Mutating a minibinder against a GrpB family protein

The target was a GrpB family protein from Actinomycetota.

Target sequence: MEAAAPITLVDVRELAPLAQEVIASFERDLGSALANVEVHHIGATSLPFGLTKGDVDVNVRVDESRFPAVVETLDERLAAAQPDNWTATFASFSADAYALPLGVQVTVIGSPDDFLLALRDHMRADASLLRRYDNIKVAAASGGSDAYWMAKDALLRQVLSTMRRGHRG

Starting binder sequence: MSNSDYANEEFVERFMEQAPTEEALEALLDRIFEGYGPSSRYYRRRIRELYRKRDSLTDEDKEDLNLLFKLPDVFS

Predicted starting complex, target first:
């Protein structure tokens, strides 16, 4: 994995056609199982520029009543990711069979875990945040460190805090 | 009580059930951060700090704990 070793980073714009293919294939594979749920491209490949390891991430946003059935269906078709983290409002999955590695996070609308789409939108709207995040990734690629995770955590928490203030002016 | 308060309480309950001892906590962290190696040291430290005061977590601490388990994968 990426612990202590350099990682290869790719420009997200180079991956855009493949990322779209992955998402389209995922939606086709699931078909009616995704009826009446929201499916959103999130994560690094959803941003207008920047570097990425090459994963495609999707947020499946559901009403609370739909969550158990959607999770059960995905659990039958994809690999569970970090099931120790799952609750009544959050589950996650991975798949390696697509053109790029796929990550899926299922979240209940309005829950504390329902922040991924808004976070994406704030990152998309602020080029200085995007450049700052890329600098953090570039520094990590040359050695990976505790400092990378601390900087990432601080940046993401700052954006989450700004999202709450921004809604109120 | 809001949905966010309820969901954080549920996560903390599941966390405590999985980590009844410090040994169990370390096993949980190893599973969660498998493949991250030493670069996950920041998150492990922050989680251990909250675990040590687990009998007295504030609402802010519970939200913090939930995010520490979720944010490592965001935008990776």
């Amino acid at each position: 994995m990426e612990a202590a070793a350099p990682i290869t980073l790719v420009d997200v714009r180079e991956l855009a056609p493949l990322a779209q293919e992955v998402i389209a294939s995922f939606e086709r594979d699931l078909g009616s199982a995704l009826a009446n749920v929201e499916v959103h491209h999130i994560g690094a490949t959803s941003l207008p520029f920047g570097l990425t390891k090459g994963d495609v991430d999707v947020n499946v946003r559901v009403d609370e009543s739909r969550f158990p059935a959607v999770v059960e269906t995905l659990d039958e078709r994809l690999a569970a990711a970090q099931p120790d983290n799952w609750t009544a409002t959050f589950a996650s999955f991975s798949a390696d069979a697509y053109a790029l590695p796929l990550g899926v996070q299922v979240t209940v609308i309005g829950s504390p875990d329902d922040f991924l789409l808004a976070l994406r939108d704030h990152m998309r709207a602020d080029a200085s945040l995007l450049r700052r995040y890329d600098n953090i990734k570039v520094a990590a690629a040359s050695g990976g460190s505790d400092a990378y995770w601390m900087a990432k955590d601080a940046l993401l928490r700052q954006v989450l805090s700004t999202m709450r203030r921004g809604h109120r002016g | 009580m809001s949905n966010s308060d309820y969901a954080n309480e549920e996560f903390v309950e599941r966390f405590m059930e999985q980590a009844p001892t410090e040994e169990a906590l370390e096993a949980l962290l190893d599973r969660i951060f498998e493949g991250y190696g030493p670069s996950s040291r920041y998150y492990r430290r922050r989680i251990r700090e909250l675990y040590r005061k687990r009998d007295s977590l504030t609402d802010e601490d519970k939200e913090d704990l939930n995010l520490l388990f979720k944010l490592p994968d965001v935008f990776s």

No affinity was measured here; every structure and binding outcome is a computed prediction.

Trial 1. With the starting binder as the template, S to E at position 39 and S to D at position 76 gave a variant predicted to bind worse. Binder E39 still lay against target W149 but lacked the serine's hydrogen bonds to it, and binder Y43 lost its hydrogen bond to target D153. The binder's terminal D76 gained a salt bridge to target K152, apparently too little to compensate.

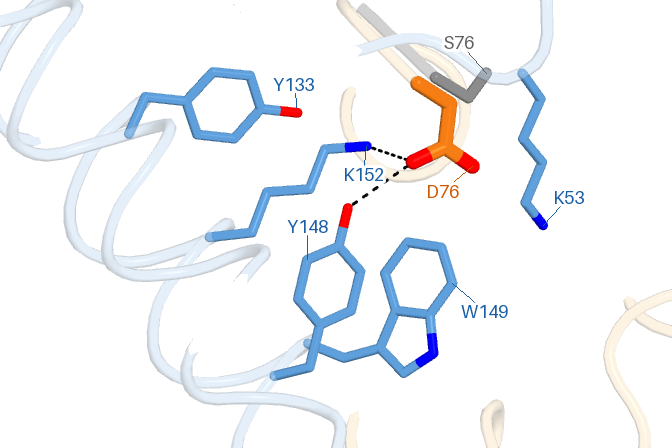
S to D at position 76, with the old side chain gray, the new one orange, and target K53, Y133, Y148, W149 and K152 blue. These views use one predicted model apiece and draw its polar contacts as dashes; the text follows the consensus of the predictions, so the two can differ.

Trial 2. D to E at position 5 and D to S at position 64 left predicted affinity about where it was, and the template was kept. Binder position 5 made no lasting target contact either way. In helix 4, binder S64 replaced a salt bridge to target R157 with hydrogen bonds, suggesting that a neutral polar group could serve there.

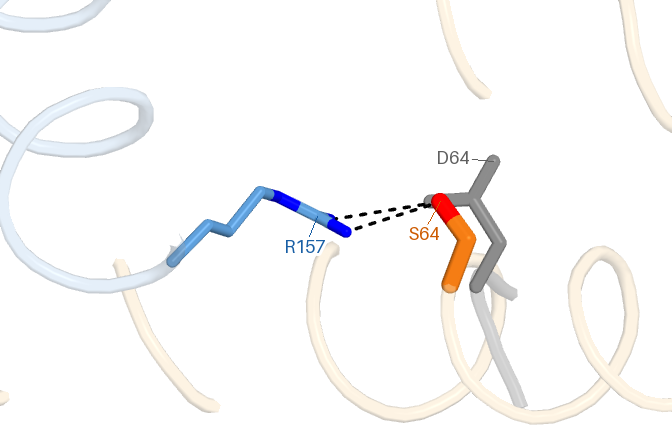
D to S at position 64, beside target R157.

Trial 3. With F to M at position 11 and R to T at position 14, modelled binding deteriorated relative to the template. In helix 1, binder F11 had rested on target N85 and T87, whereas methionine kept only T87. Binder R14 had hydrogen-bonded to the backbone of target W86, which the shorter threonine scarcely reached.

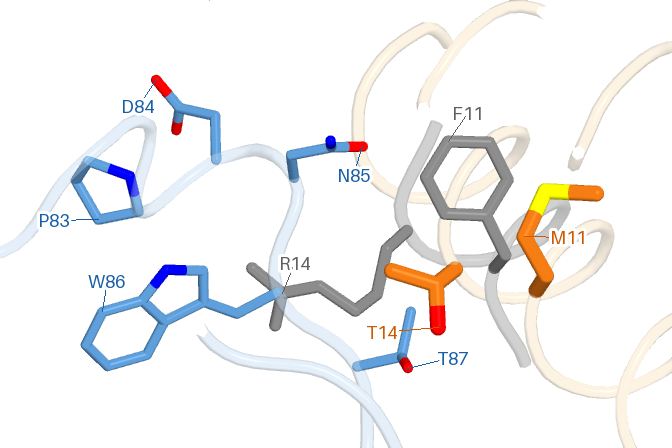
F to M at position 11 and R to T at position 14, near target N85, W86 and T87.

Trial 4. E to H at position 10 and V to M at position 74 were predicted to strongly disfavor complex formation. Binder E10 had hydrogen-bonded to the backbone of target A88, while V74, in the binder's tail, had engaged target K152 and L156. The variant could not be placed reliably on the target, so there were no new contacts to explain the result.

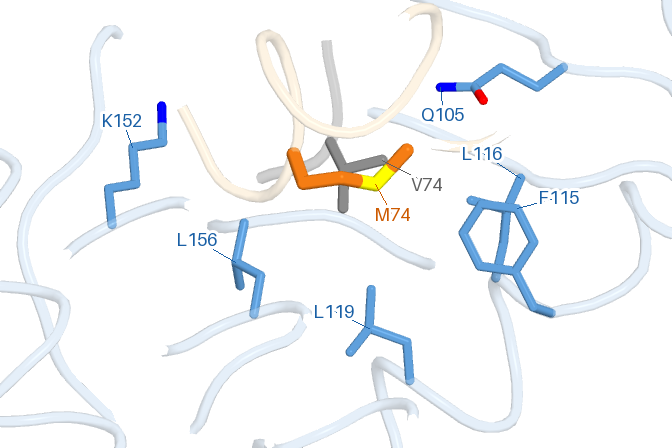
V to M at position 74, with target F115, L119, K152 and L156.

Trial 5. In this binder, F to T at position 11 and F to L at position 75 reduced predicted binding. Binder T11 only grazed target T87. Binder F75 had occupied a largely hydrophobic pocket, where leucine kept target G43, L119, M123 and Y133 but lost L47, R120 and L156. Both smaller side chains covered less surface, and either could have been responsible.

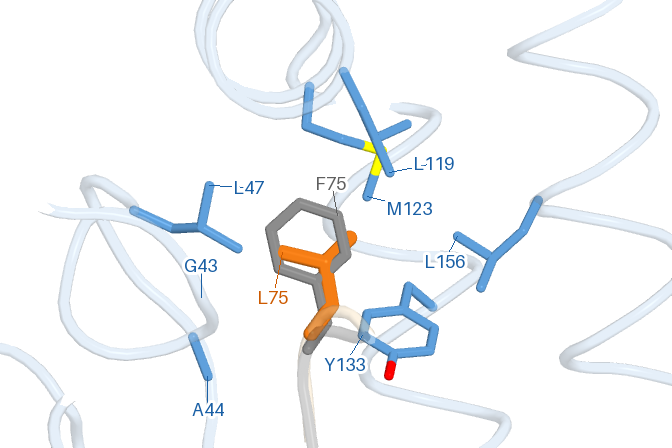
F to L at position 75, among target L47, L119, M123, Y133 and L156.

Trial 6. The variant with R to V at position 31 and F to L at position 69 was predicted to bind far worse. Binder R31, in helix 2, had formed a salt bridge with target D84, and binder F69 had lain against target N85. No dependable arrangement emerged, but valine cannot pair with a carboxylate, and disturbing adjacent contacts together may have compounded the loss.

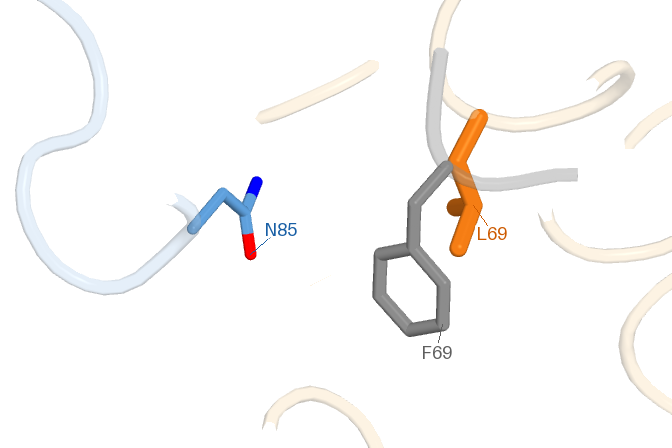
F to L at position 69, beside target N85.

Trial 7. Y to K at position 43 and L to R at position 67 greatly weakened predicted affinity, leaving the binder's placement uncertain. Binder Y43 had contacted target W149 and D153, and binder L67 had nestled against target F115, R157 and L160. An arginine there would plausibly bury positive charge beside the target's own, though its effect was not isolated.

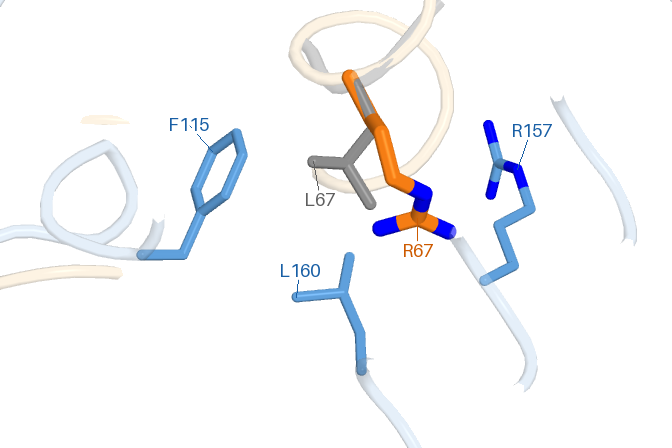
L to R at position 67, overlaid on the template's pose, with target F115, R157 and L160.

Trial 8. With R to I at position 31 and F to L at position 75, computed binding fell far below the template's. Binder I31 gave up the salt bridge to target D84, and binder L75 again missed target R120 and L156. The drop exceeded that in trial 5, which shared the leucine, hinting that the salt bridge mattered.

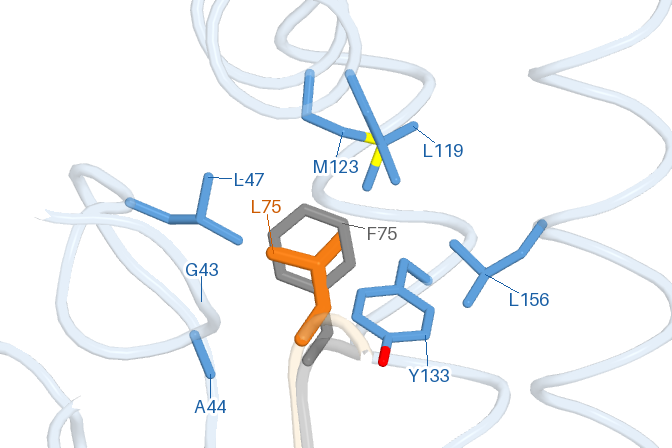
F to L at position 75, with target G43, L47, L119, M123, Y133 and L156.

Trial 9. F to N at position 69 and P to M at position 72 strongly disfavored the complex in the prediction. Binder F69 had packed against target N85, and the backbone of binder P72 had hydrogen-bonded to target K152. Without a trustworthy bound structure the cause stayed unclear, although trial 6 had also removed the ring at position 69 and ended similarly.

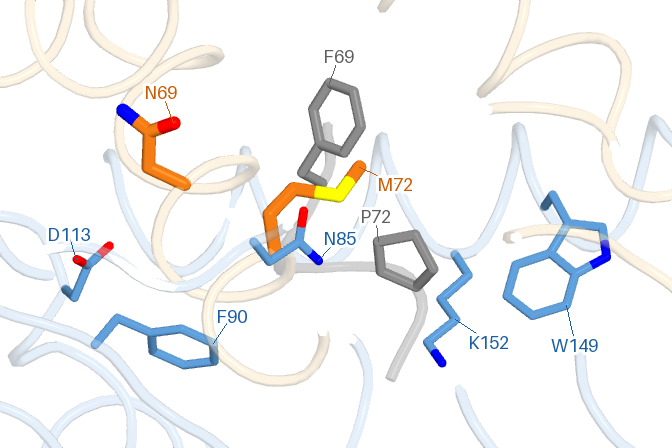
F to N at position 69 and P to M at position 72, overlaid on the template's pose, near target N85, W149 and K152.

Trial 10. Here, R to V at position 14 and L to Y at position 71 sharply reduced expected binding, and no reliable complex was obtained. Valine could not supply binder R14's side-chain hydrogen bonding. Binder L71 had sat among target F115, L156, R157 and L160, a mostly nonpolar patch that may not accommodate tyrosine's bulk and hydroxyl.

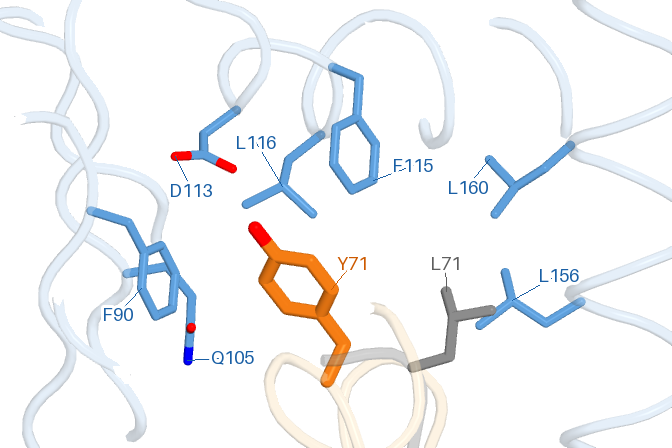
L to Y at position 71, among target F115, L156 and L160.

Trial 11. F to L at position 11 and R to L at position 14 produced a variant expected to bind worse. Both leucines merely brushed the target around W86 and T87, and the hydrogen bond to its backbone disappeared. As in trial 3, this stretch seemed to reward a broad ring and a long hydrogen-bond donor.

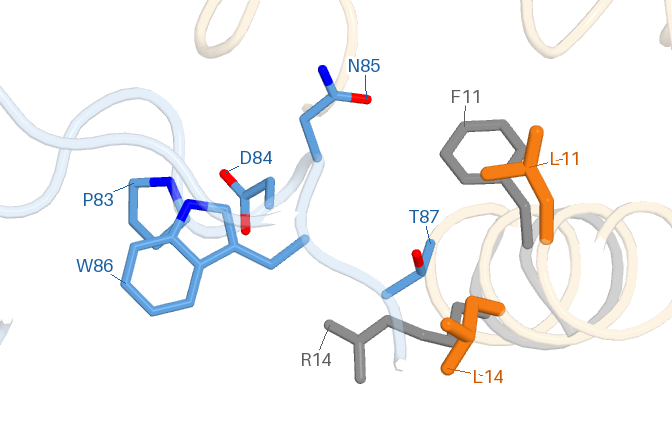
F to L at position 11 and R to L at position 14, beside target N85, W86 and T87.

Trial 12. P to D at position 38 and P to F at position 72 improved predicted affinity, and this variant became the template. Binder F72 kept the backbone hydrogen bond to target K152 and added packing against target Q82, while binder D38 made no persistent contact. Elsewhere, binder Y6 settled against target F115 and L160, although some packing on target P112 was lost. The new ring offered the simplest explanation, but removing either proline could also have altered its helix.

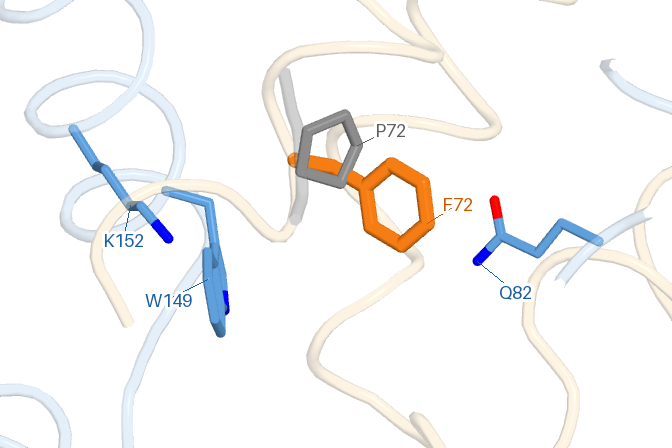
P to F at position 72, with target Q82, W149 and K152.

Trial 13. With A to V at position 7 and S to D at position 76, modelled binding improved over the template, and both mutations were carried forward. Binder V7, like the alanine, only skimmed target P112. Where the serine had made glancing contacts, binder D76 formed salt bridges with target K53 and K152, a hydrogen bond to Y148, and backbone hydrogen bonds to T52 and K53. A carboxylate between lysines plausibly explained the gain. In trial 1, the mutation at position 39 may have masked this benefit, or the aspartate may have needed the newer template.

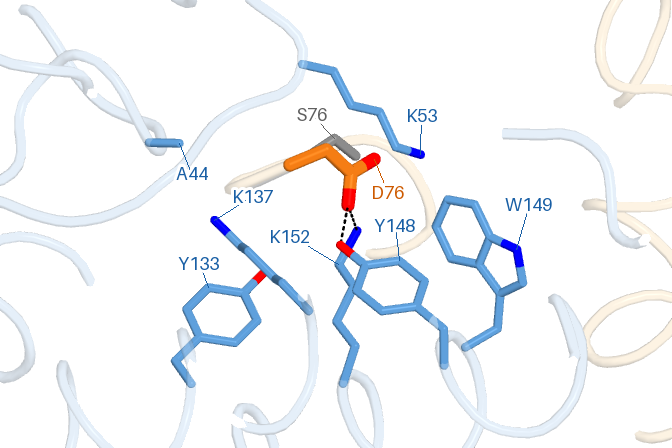
S to D at position 76, among target K53, Y148, W149 and K152.

Trial 14. F to L at position 11 and Y to P at position 43 were computed to strongly disfavor complex formation. Binder L11 still touched target N85 and T87, and binder P43 still touched target W149, so local contacts explained little. Proline may have distorted helix 3; farther away, binder R14 lost hydrogen bonds to the backbone of target P83 and D84.

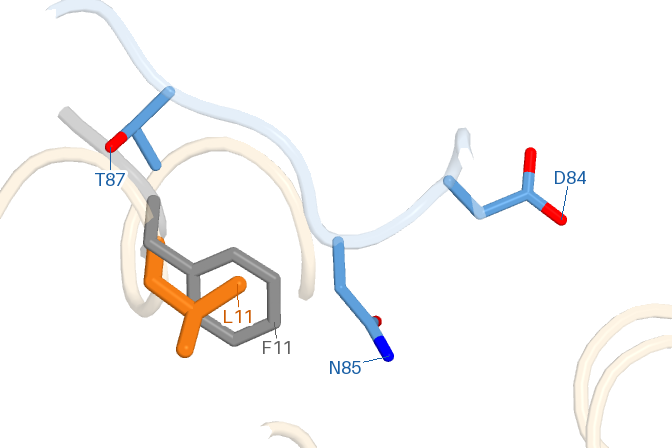
F to L at position 11, near target D84, N85 and T87.

Trial 15. In this binder, N to R at position 66 and F to Y at position 72 greatly reduced predicted binding. Binder R66 exchanged a hydrogen bond with target D113 for a salt bridge, and binder Y72 exchanged packing on target Q82 for a hydrogen bond. Neither looked harmful, but burying polar groups has a desolvation cost that may have gone unpaid. Binder E10 also lost its packing on target T87 and its hydrogen bond to A88.

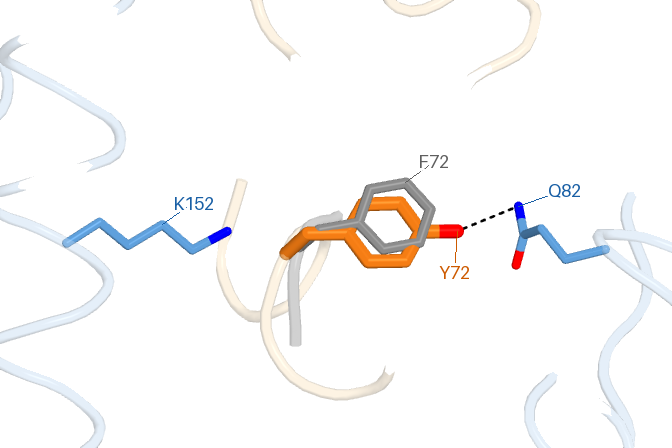
F to Y at position 72, beside target Q82 and K152.

Trial 16. The variant carrying R to I at position 46 and L to E at position 71 was predicted to bind far worse, with no credible placement on the target. Isoleucine could not retain binder R46's salt bridge to target D153. Glutamate would have put a charge where binder L71 met target F115 and L156, probably a costly mismatch.

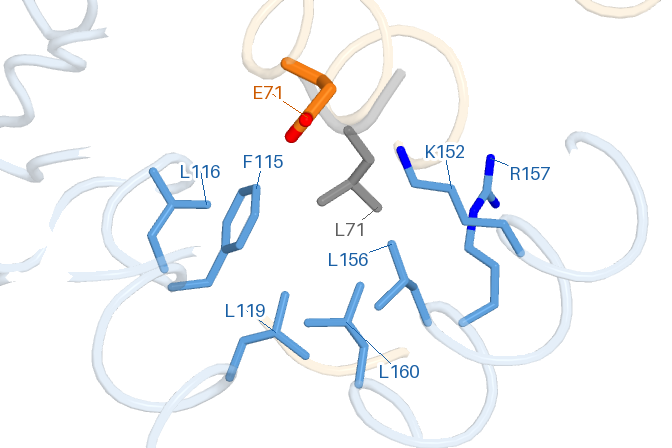
L to E at position 71, overlaid on the template's pose, with target F115, K152 and L156.

The best design was the template from trial 13, predicted to bind far better than the start, with a confidently modelled interface. It carried A to V at position 7, P to D at position 38, P to F at position 72 and S to D at position 76.

Final binder sequence: MSNSDYVNEEFVERFMEQAPTEEALEALLDRIFEGYGDSSRYYRRRIRELYRKRDSLTDEDKEDLNLLFKLFDVFD

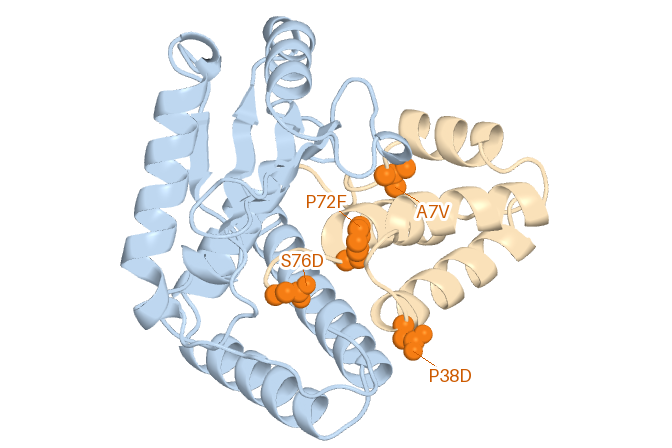
The whole final complex, with the target pale blue, the binder pale orange and the side chains that differ from the start as orange spheres.

Because mutations came in pairs, preferences at single positions remain inferences. The predictions favored hydrophobic side chains along helix 4 and the tail: binder L67 and L71 against the patch around target F115, binder F75 in the pocket by target L119, M123 and Y133, and binder F69 and F72 against target N85 and Q82. Around these they favored complementary charges, with binder D76 between target K53 and K152, binder R31 at target D84, and binder R46 at target D153. Binder E10, F11 and R14 suited the target stretch from P83 to A88, as binder S39 and Y43 suited target W149. The changes to avoid, on these predictions, were shrinking the aromatic anchors, shortening the arginines, putting proline at position 43, and adding a charge or hydroxyl at positions 67, 71 or 72.